# An antibody Fv against an eL8/eL30/eS12/Gadd45 domain protein

The surface that this antibody covers is almost entirely helical. One stretch of helix presents leucine and phenylalanine side chains between lysines, and two neighboring segments add nonpolar patches, polar groups and further positive charge. The target is a bacterial ribosomal protein eL8/eL30/eS12/Gadd45 domain-containing protein.

Target sequence: MYGKEIHTVNLDIKTETLVGFALKAGQVVRGFDAVRHAAERNSLSLILIKEEISENSEQKLKRTLKNMNIPICKIKKNRDWKLTWGIETHKILGILKGNLGSSIVKNINAGV

Starting Fv: VH: EVQLVESGGGLVQPGGSLRLSCAASEFISDDDLMSWVRQAPGKGLEWVSVIYEETIIEYADSVKGRFTISRDSSKNTLYLQMNSLRAEDTAVYYCARWDLSGEGHYWGQGTLVTVSS VL: DIQMTQPPSPLFASVGDRVTITCRASQSVGIFLAWYQQKPGKAPKLLIYKTSNLKSGVPSRFSGSGSETEFTLTISSLQPDDFATYYCQQLFDLRSTFGQGTKVEIK

Here is the predicted structure of the unmutated complex.
């Protein structure tokens, strides 16, 4: 349920690496508009947001996804997305459905 | 300690086929990234292929369409089926296992493949 | 594919020298870079993973630094056992490519 409280997580090394693989494979969309578009097409396994995302952006995301059942994880700010994945400006990522996406979701769930 | 032992190398003519095997001494988890890396005589390391969770597979462009990676978890074995072999495929082929956590990196000792008339 | 570029071989050095080997990626690989040492007739040995983490059992004279597209392996005081070939490998992509290697030879 997208209406669940968004949990803040610290990704383990394995999940961090899998997200990197998905990025290189073109299986990650970046930014609010791309994530919204993919969500509307039911193409997302998971949404990742930075802990330091603005309150306005977070509320806009919650309103936009209100009727959709897509897991959302907030990533602790001790994770530098530029150094980890080469992502400079975006604070929202959408993981597309697929084998890598399923693996990422599985590993986040096992780590809760 | 995990030991990886490659086998199936040898001398083959251009256009021929070989199947390499990599036997592991301990169970190889679905979470392990298994790969083949080759090294031509006197040259550097070249990544060839990788498999993760049986269905997530990639190949170097130089071998795609000719080589097939697979694994048999019941036998703790990784395979590389090499078809349409060329002289440029001559190399020592290493089997490698990487724990995605970054702490378990294991290499076999390699098996030599020579493609020559 | 992500191309990894290392300086031309060989790199000549003497025991006691500070040796610096660079590795450049054609696009960002974040921090997902490993360094290996290889001696003739042997499989590569992992030295450093995730840019700067020293593998257990590797001497502390080895260190790694960098991020994104530029990475460095440093040997603070070269020992006789350190004459070998060194490779970088990016692990950001499943297609995990290597640099061409840098051979460290006695001066």
């Amino acid at each position: 349920m997208y209406g669940k409280e968004i949990h803040t997580v610290n990704l383990d090394i394995k999940t961090e690496t899998l997200v990197g693989f998905a990025l290189k494979a073109g299986q990650v969309v970046r930014g609010f508009d791309a994530v919204r578009h993919a969500a509307e097409r039911n193409s997302l396994s998971l949404i990742l947001i930075k802990e330091e995302i603005s309150e306005n952006s977070e509320q806009k995301l919650k309103r936009t996804l209100k009727n959709m059942n897509i897991p959302i994880c907030k990533i602790k700010k001790n994770r530098d997305w530029k150094l980890t994945w080469g992502i400079e400006t975006h604070k929202i990522l959408g993981i597309l459905k697929g084998n890598l996406g399923s693996s990422i979701v599985k590993n986040i769930n096992a780590g809760v | 300690e995990v030991q990886l032992v490659e086998s199936g190398g040898g001398l083959v003519q251009p256009g021929g086929s070989l199947r390499l095997s990599c036997a592991a001494s301990e169970f190889i988890s679905d979470d392990d990234l298994m790969s083949w890396v080759r090294q031509a005589p006197g040259k550097g390391l070249e990544w060839v292929s990788v498999i993760y969770e049986e269905t997530i597979i990639e190949y170097a462009d130089s071998v795609k369409g000719r080589f097939t990676i697979s694994r048999d978890s019941s036998k703790n074995t990784l395979y590389l089926q090499m078809n349409s072999l060329r002289a440029e495929d001559t190399a020592v082929y290493y089997c490698a296992r990487w724990d995605l956590s970054g702490e378990g990196h294991y290499w076999g000792q390699g098996t030599l493949v020579t493609v020559s008339s | 594919d992500i191309q990894m570029t290392q300086p031309p071989s060989p790199l000549f050095a003497s025991v006691g020298d500070r040796v610096t080997i660079t590795c450049r990626a054609s696009q960002s690989v974040g921090i997902f870079l490993a360094w290996y040492q290889q001696k003739p007739g042997k499989a590569p040995k992992l030295l450093i993973y995730k840019t700067s983490n020293l593998k257990s059992g590797v001497p502390s004279r080895f260190s790694g630094s960098g991020s994104e597209t530029e990475f460095t392996l440093t040997i603070s005081s070269l020992q006789p056992d350190d004459f070998a070939t060194y490779y970088c490998q990016q692990l950001f992509d499943l297609r995990s490519t290597f640099g061409q290697g840098t051979k460290v030879e006695i001066k």

No binding has been measured; all structures and outcomes here come from computational prediction. Numbering runs sequentially along each chain and follows no antibody scheme. Antibody residues are marked heavy or light, and all others belong to the target.

In the starting model, heavy L33, heavy L100 and light L94 gather around target F21, while heavy Y52 rests against L18. Light F32 and light F92 lie along the same helix and reach T84 and W85, respectively. Around these contacts, heavy D31, heavy E53 and light E68 form salt bridges with K14, K106 and K82, and light K50 pairs with E16. Each step is made on, and compared with, the parent sequence, meaning the best design up to that point.

## Heavy D31Q, E53N and S101Y; light L94V

Together, these four replacements are predicted to weaken binding greatly. The neutral amides at heavy 31 and 53 cannot keep the salt bridges to K14 and K106. Valine shortens a side chain that meets F21, and tyrosine adds bulk near I13. Lost charge pairing is a plausible cause, but the variant has no reliable modelled position on the target, and the effects cannot be separated.

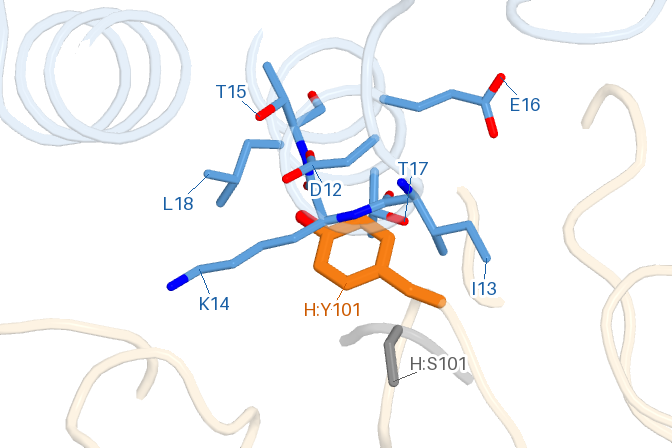
Heavy S101Y laid onto the parent's pose beside target residues D12 to L18, with the old side chain gray, the new one orange and the target's residues blue. Here and below, any dashes link polar atoms that lie close in one sampled model; the discussion ignores those that don't recur across predictions.

## Heavy T55I

Heavy T55I alone is expected to reduce affinity sharply. The parent's threonine, in CDR-H2, only grazes N99. Isoleucine trades its hydroxyl for a larger hydrocarbon group, which may suit this polar neighbor poorly, although the new complex is too uncertain to show it.

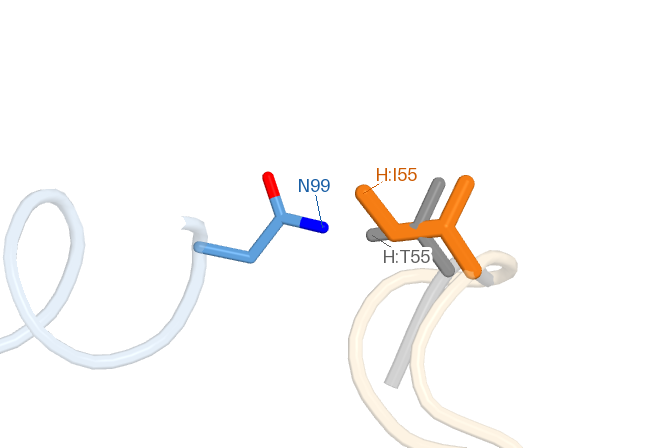
Heavy T55I next to target N99.

## Heavy T55N; light I31F, F32Y and L94Y

This set of replacements is far inferior by the score. In the parent sequence, light I31 lies against L83, light F32 against E16, T17 and T84, and light L94 against F21. All three grow, while heavy 55 takes an amide near N99. Crowding is one possible explanation, but no dependable arrangement emerges to locate it.

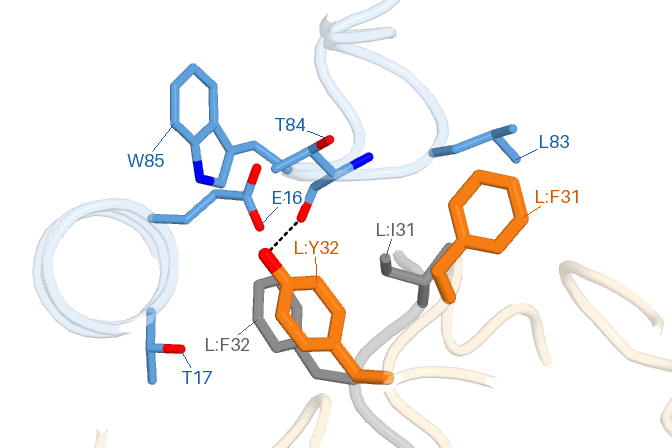
Light F32Y and I31F with target E16, T17, L83, T84 and W85.

## Heavy Y52W

With tryptophan for heavy Y52, the Fv is predicted to bind more weakly. The CDR-H2 tyrosine covers L18, whereas the tryptophan's contacts cannot be assigned. Both rings are aromatic, so the loss suggests that size, shape or the hydroxyl matters here.

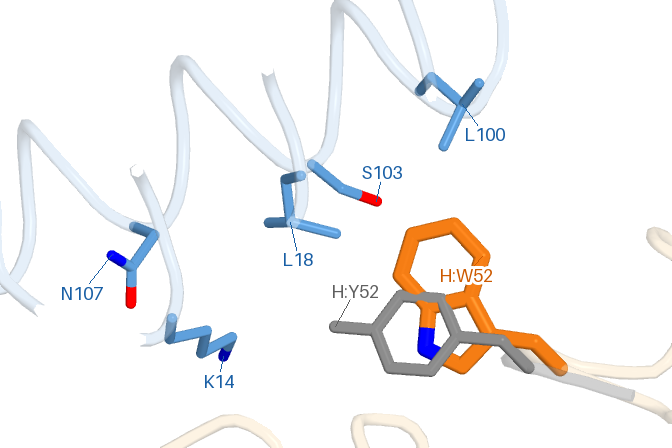
Heavy Y52W among target K14, L18, L100, S103 and N107.

## Heavy L100Y

Heavy L100Y is predicted to destabilize the complex severely. The leucine projects from CDR-H3 to meet K14 and F21. A longer, rigid ring may not fit that space along the helix, and the model finds no convincing placement for the variant.

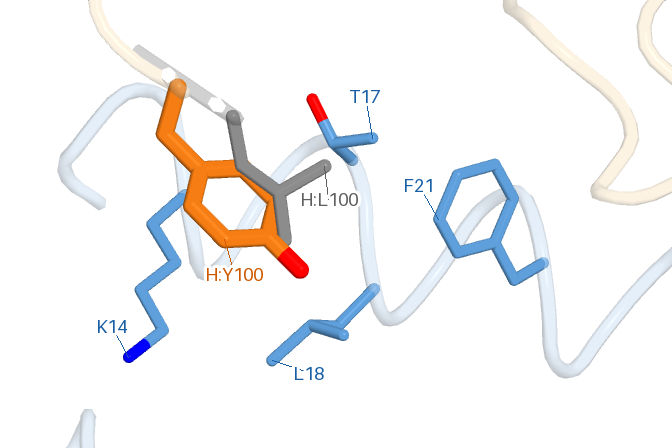
Heavy L100Y facing target K14, T17, L18 and F21.

## Heavy S101G and G102L; light F32I and F92H

Much weaker binding is predicted when these four are combined. The heavy positions have little contact to lose, but light F32 covers E16, T17 and T84, and light F92 covers G20, K24 and W85. Isoleucine lacks a flat ring, and histidine is smaller and more polar than phenylalanine. Poorer packing is a reasonable inference, though the variant's geometry is unresolved.

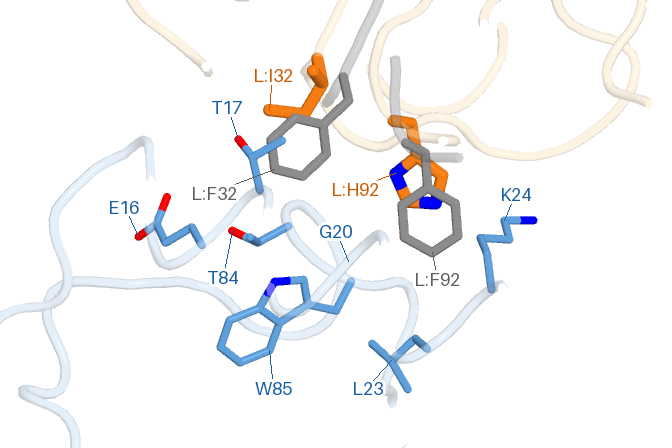
Light F92H and F32I with target E16, T17, G20, K24, T84 and W85.

## Heavy G102Y; light G30R, D93G and L94T

These replacements are expected to reduce affinity. In CDR-L3, glycine removes the side chain that lies along K24, and threonine brings a hydroxyl to the nonpolar contact with F21. Arginine adds positive charge near K82, while heavy 102 starts with no regular partner. With the new contacts unknown, any of the four could contribute.

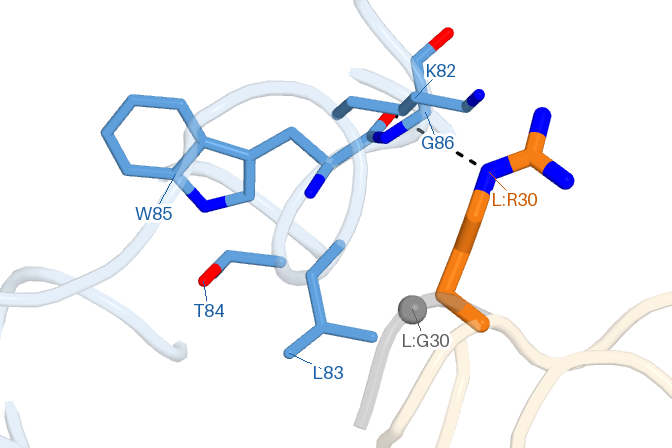
Light G30R beside target residues K82 to G86.

## Heavy Y52L and L100I; light L91S and F92Y

By the score, this variant is greatly inferior to the parent sequence. It loses the ring over L18, shifts the branching of the side chain against K14 and F21, shrinks light 91 near T17, and adds a hydroxyl to the ring beside W85. The combination may spoil the match of shapes, but there is no trustworthy complex to inspect.

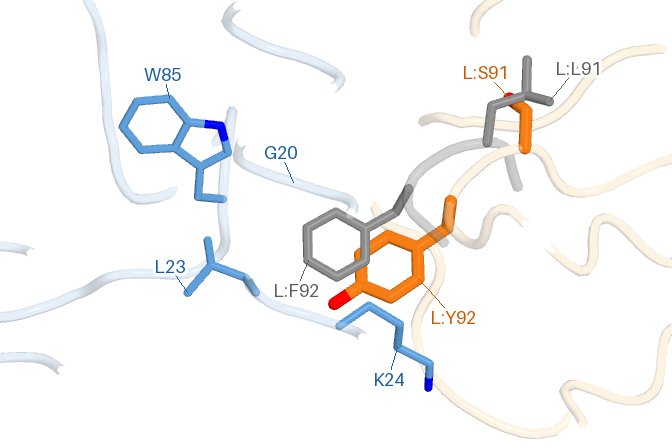
Light F92Y and L91S with target G20, L23, K24 and W85.

## Light I31R

Light I31R leaves predicted binding about the same. Like isoleucine, arginine at this CDR-L1 position rests on L83 and makes a backbone-to-backbone hydrogen bond with it. That bond uses no side-chain atoms, which may explain the tolerance. The parent sequence keeps its isoleucine.

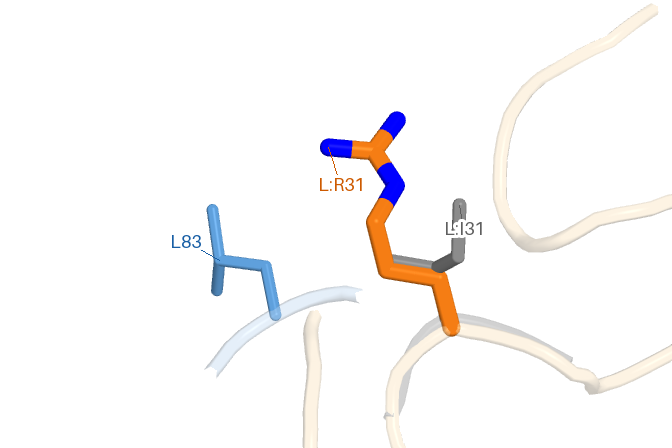
Light I31R against target L83.

## Light D93Q

Replacing light D93 with glutamine is predicted to weaken binding. The aspartate lies against K24 without a modelled salt bridge, and the glutamine cannot be placed with confidence. A short acidic side chain may still benefit from the nearby lysine. The starting Fv remains the parent sequence.

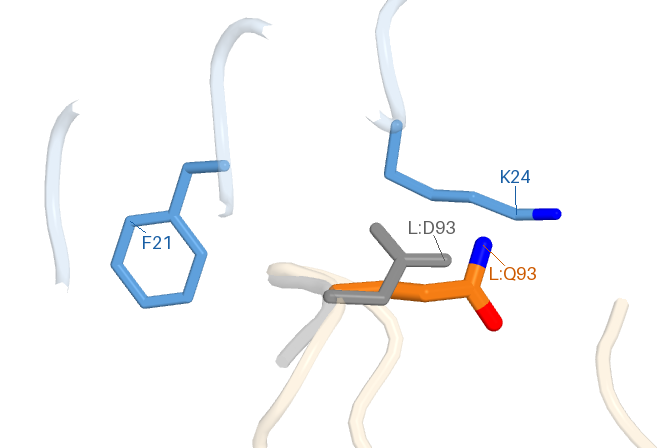
Light D93Q near target F21 and K24.

## Heavy G104K

With heavy G104K, the Fv is predicted to bind more tightly. Neither glycine nor lysine at this CDR-H3 position touches the target consistently, but heavy D31 gains a salt bridge to K106. The effect appears indirect, perhaps through the shape of the loop, since lysine allows fewer backbone conformations than glycine. The replacement enters the parent sequence.

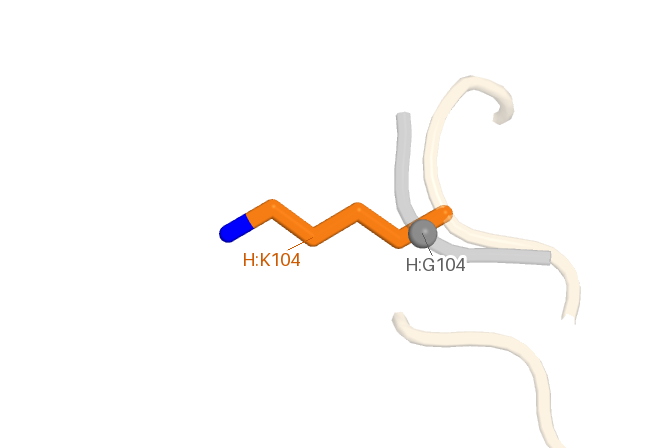
Heavy G104K, with no target residue near enough to be drawn.

## Heavy Y52M and L100K; light F32L and L91W

A large destabilization of the complex is predicted for this group. In the new parent sequence, heavy L100 contacts K14, L18 and F21 and has a backbone hydrogen bond with T17. Lysine would put a charge into that largely nonpolar site, close to K14. Rings also disappear from heavy 52 and light 32, and a large one appears at light 91. The structure is too uncertain to single out a cause.

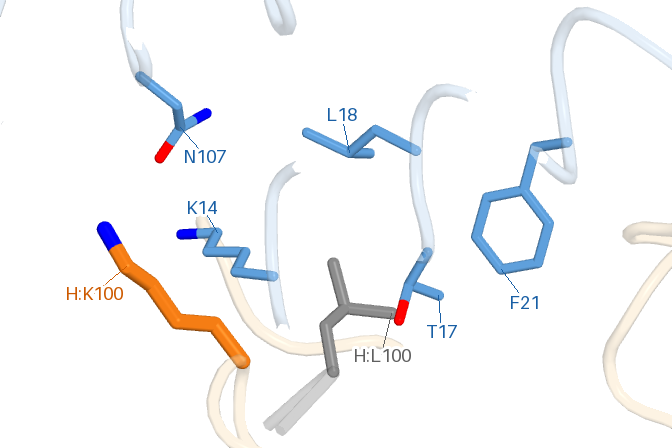
Heavy L100K laid onto the parent's pose, with target K14, T17, L18, F21 and N107.

## Heavy W98R

On its own, heavy W98R is expected to reduce affinity greatly. The CDR-H3 tryptophan sits against T17, and no clear binding mode is found with arginine. With the surrounding residues as they stand, a flexible charged chain seems a poor substitute for the broad ring.

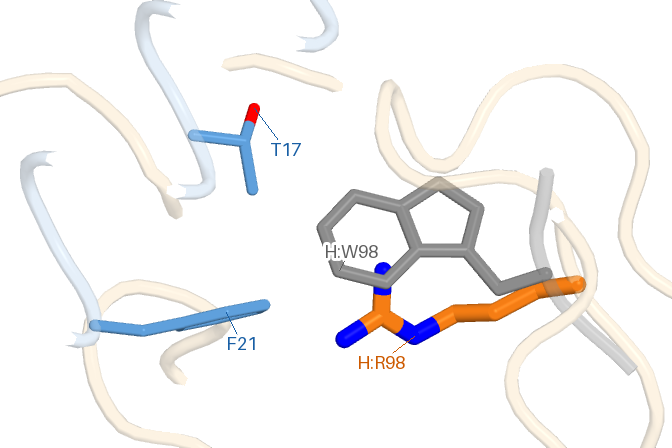
Heavy W98R near target T17 and F21.

## Heavy T55L and I56L; light L91Y and L94Y

The Fv carrying these four is predicted to bind far more weakly. Heavy T55 now hydrogen-bonds to N99 in the parent sequence, which a leucine side chain cannot do. Heavy 56 changes shape against N99 and target L100, and both tyrosines add bulk near F21. A lost polar contact and crowding are both plausible, though the variant's contacts remain undefined.

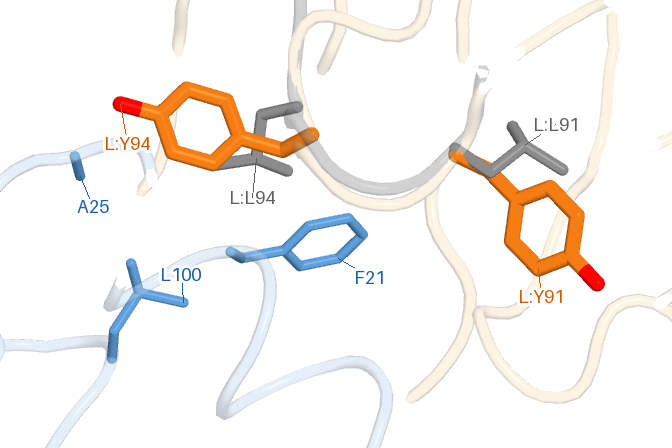
Light L94Y and L91Y laid onto the parent's pose, with target F21, A25 and L100.

## Heavy T55V

Heavy T55V is far inferior by the score. Valine has nearly the shape of threonine, with a methyl in place of the hydroxyl. The hydrogen bond to N99 disappears and the valine meets I13 instead, while heavy D31 loses its packing against K14 and its salt bridges to K14 and K106. This suggests that the Fv shifts on the target. Together with the isoleucine result, it points to the hydroxyl as an aid to positioning CDR-H2.

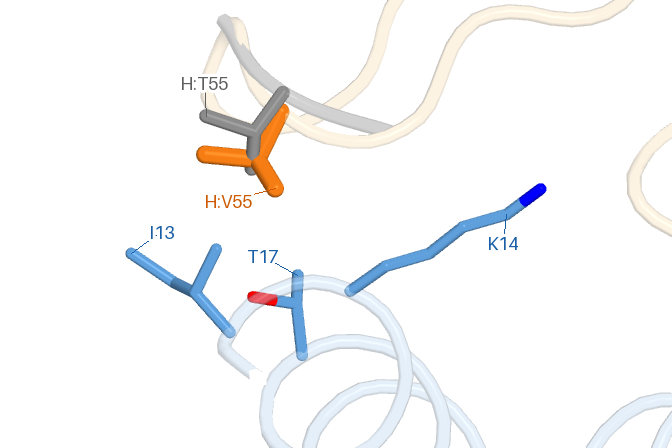
Heavy T55V, with the parent laid onto the new pose, near target I13, K14 and T17.

## Light I31Y

Light I31Y is predicted to strengthen binding greatly. Isoleucine lies against L83 and T84; tyrosine gives up that packing here, keeps the backbone bond to L83 and adds a hydrogen bond to E16. Elsewhere, light K50 loses its salt bridge to E16, light F32 its contact with W85, and heavy T55 its bond to N99, so that bond is not indispensable in itself.

A rigid ring that holds a hydroxyl toward E16 may offer what the flexible arginine does not. Phenylalanine appears here only alongside other replacements, so it does not isolate the hydroxyl's role. Light Y31 joins heavy K104 in the parent sequence.

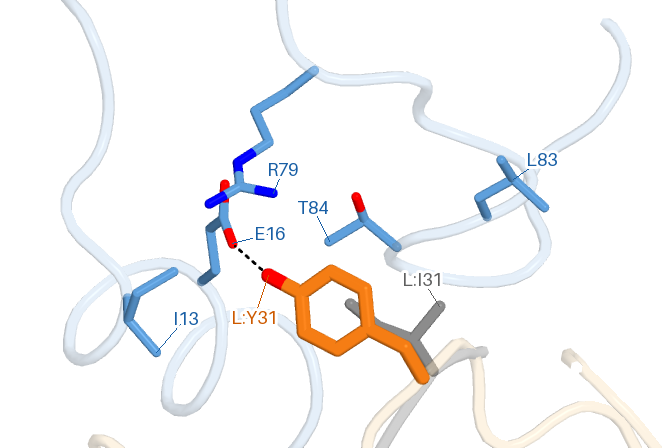
Light I31Y with target I13, E16, R79, L83 and T84.

## Heavy L33K, E53D, I56M and L100I

These four heavy-chain replacements are expected to reduce affinity steeply. Lysine brings charge to a contact with F21, and aspartate shortens the reach toward S103 and K106. The other two reshape side chains that meet N99 and target L100 on one side and the K14 to F21 helix on the other. Each could be costly, and the prediction settles on no arrangement that would distinguish them.

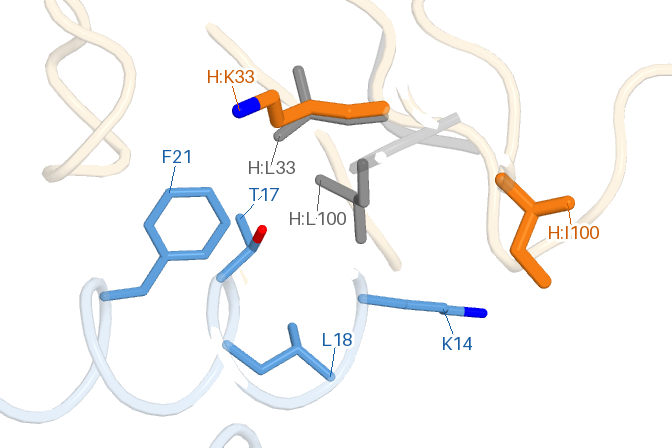
Heavy L100I and L33K laid onto the parent's pose, with target K14, T17, L18 and F21.

## Heavy W98R, G102T and E103Q; light L91G

This combination is predicted to stabilize the complex, and all four replacements are kept. Heavy E103 has no lasting target contact, whereas glutamine there lies against I13 and hydrogen-bonds to T17. Heavy R98 only brushes T17 and F21, as light 91 does before and after, and heavy T102 finds no regular partner. Heavy D30 gains salt bridges to K14 and K106 and a backbone hydrogen bond with K14. In exchange, heavy D31 loses its packing against K14, and heavy L100 its packing and backbone bond with T17.

Heavy W98R is strongly unfavorable alone, so its effect evidently depends on context. Removing the light 91 side chain may make room for arginine, or light Y31 may help accommodate it, but no variant separates these contributions.

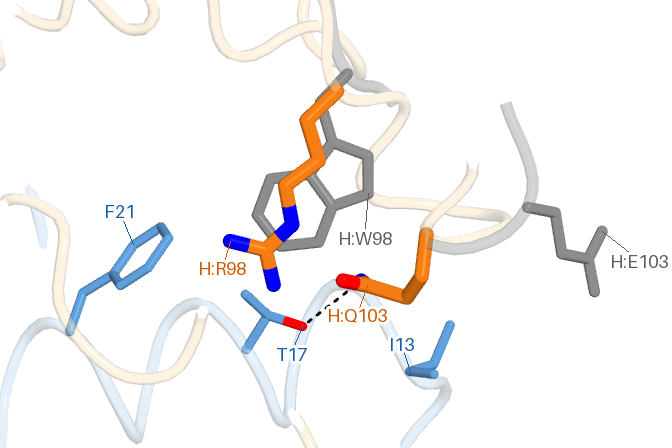
Heavy W98R and E103Q with target I13, T17 and F21.

## The resulting Fv

The best design carries heavy W98R, G102T, E103Q and G104K with light I31Y and L91G. It is predicted to bind far more tightly than the starting Fv, and its interface is modelled with confidence. In that model, light Y31 also rests against I13, L83 and T84.

Final Fv: VH: EVQLVESGGGLVQPGGSLRLSCAASEFISDDDLMSWVRQAPGKGLEWVSVIYEETIIEYADSVKGRFTISRDSSKNTLYLQMNSLRAEDTAVYYCARRDLSTQKHYWGQGTLVTVSS VL: DIQMTQPPSPLFASVGDRVTITCRASQSVGYFLAWYQQKPGKAPKLLIYKTSNLKSGVPSRFSGSGSETEFTLTISSLQPDDFATYYCQQGFDLRSTFGQGTKVEIK

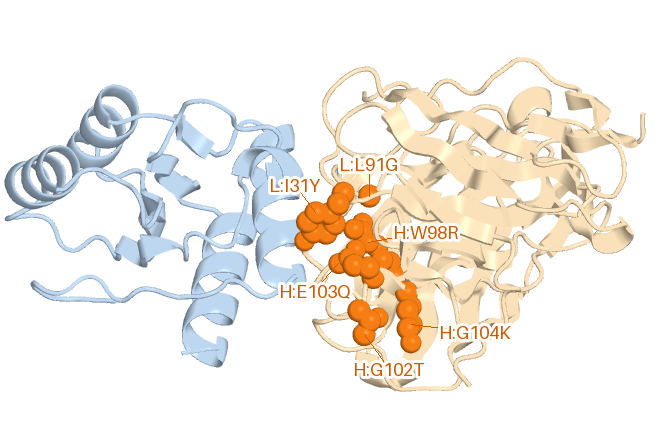
The whole final complex, with the target pale blue, the binder pale orange and the side chains that differ from the start as orange spheres.

## What this target wants from a binder

The predictions favor a closely fitted nonpolar center: leucines at heavy 33, heavy 100 and light 94 around F21, tyrosine at heavy 52 over L18, and phenylalanines at light 32 and 92 reaching T84 and W85. Single replacements support the choices at heavy 52 and 100, where larger aromatic side chains are disfavored. The others rest on modelled contacts and combined changes.

Around that center, the predictions favor acidic side chains facing the target's lysines, at heavy 30, 31 and 53 and light 68 and 93. They also favor well-placed polar groups: threonine at heavy 55 near N99, tyrosine at light 31 toward E16 and, as part of a combination, glutamine at heavy 103 toward T17. Lysine at heavy 104 helps without a direct contact.

The changes to avoid, on this computed evidence, are aliphatic replacements at heavy 55, extra bulk or charge at the central leucines, and neutralizing the acids that face lysines. Arginine at heavy 98 is favored only in company with other changes, so a replacement in this loop is best judged together with its neighbors.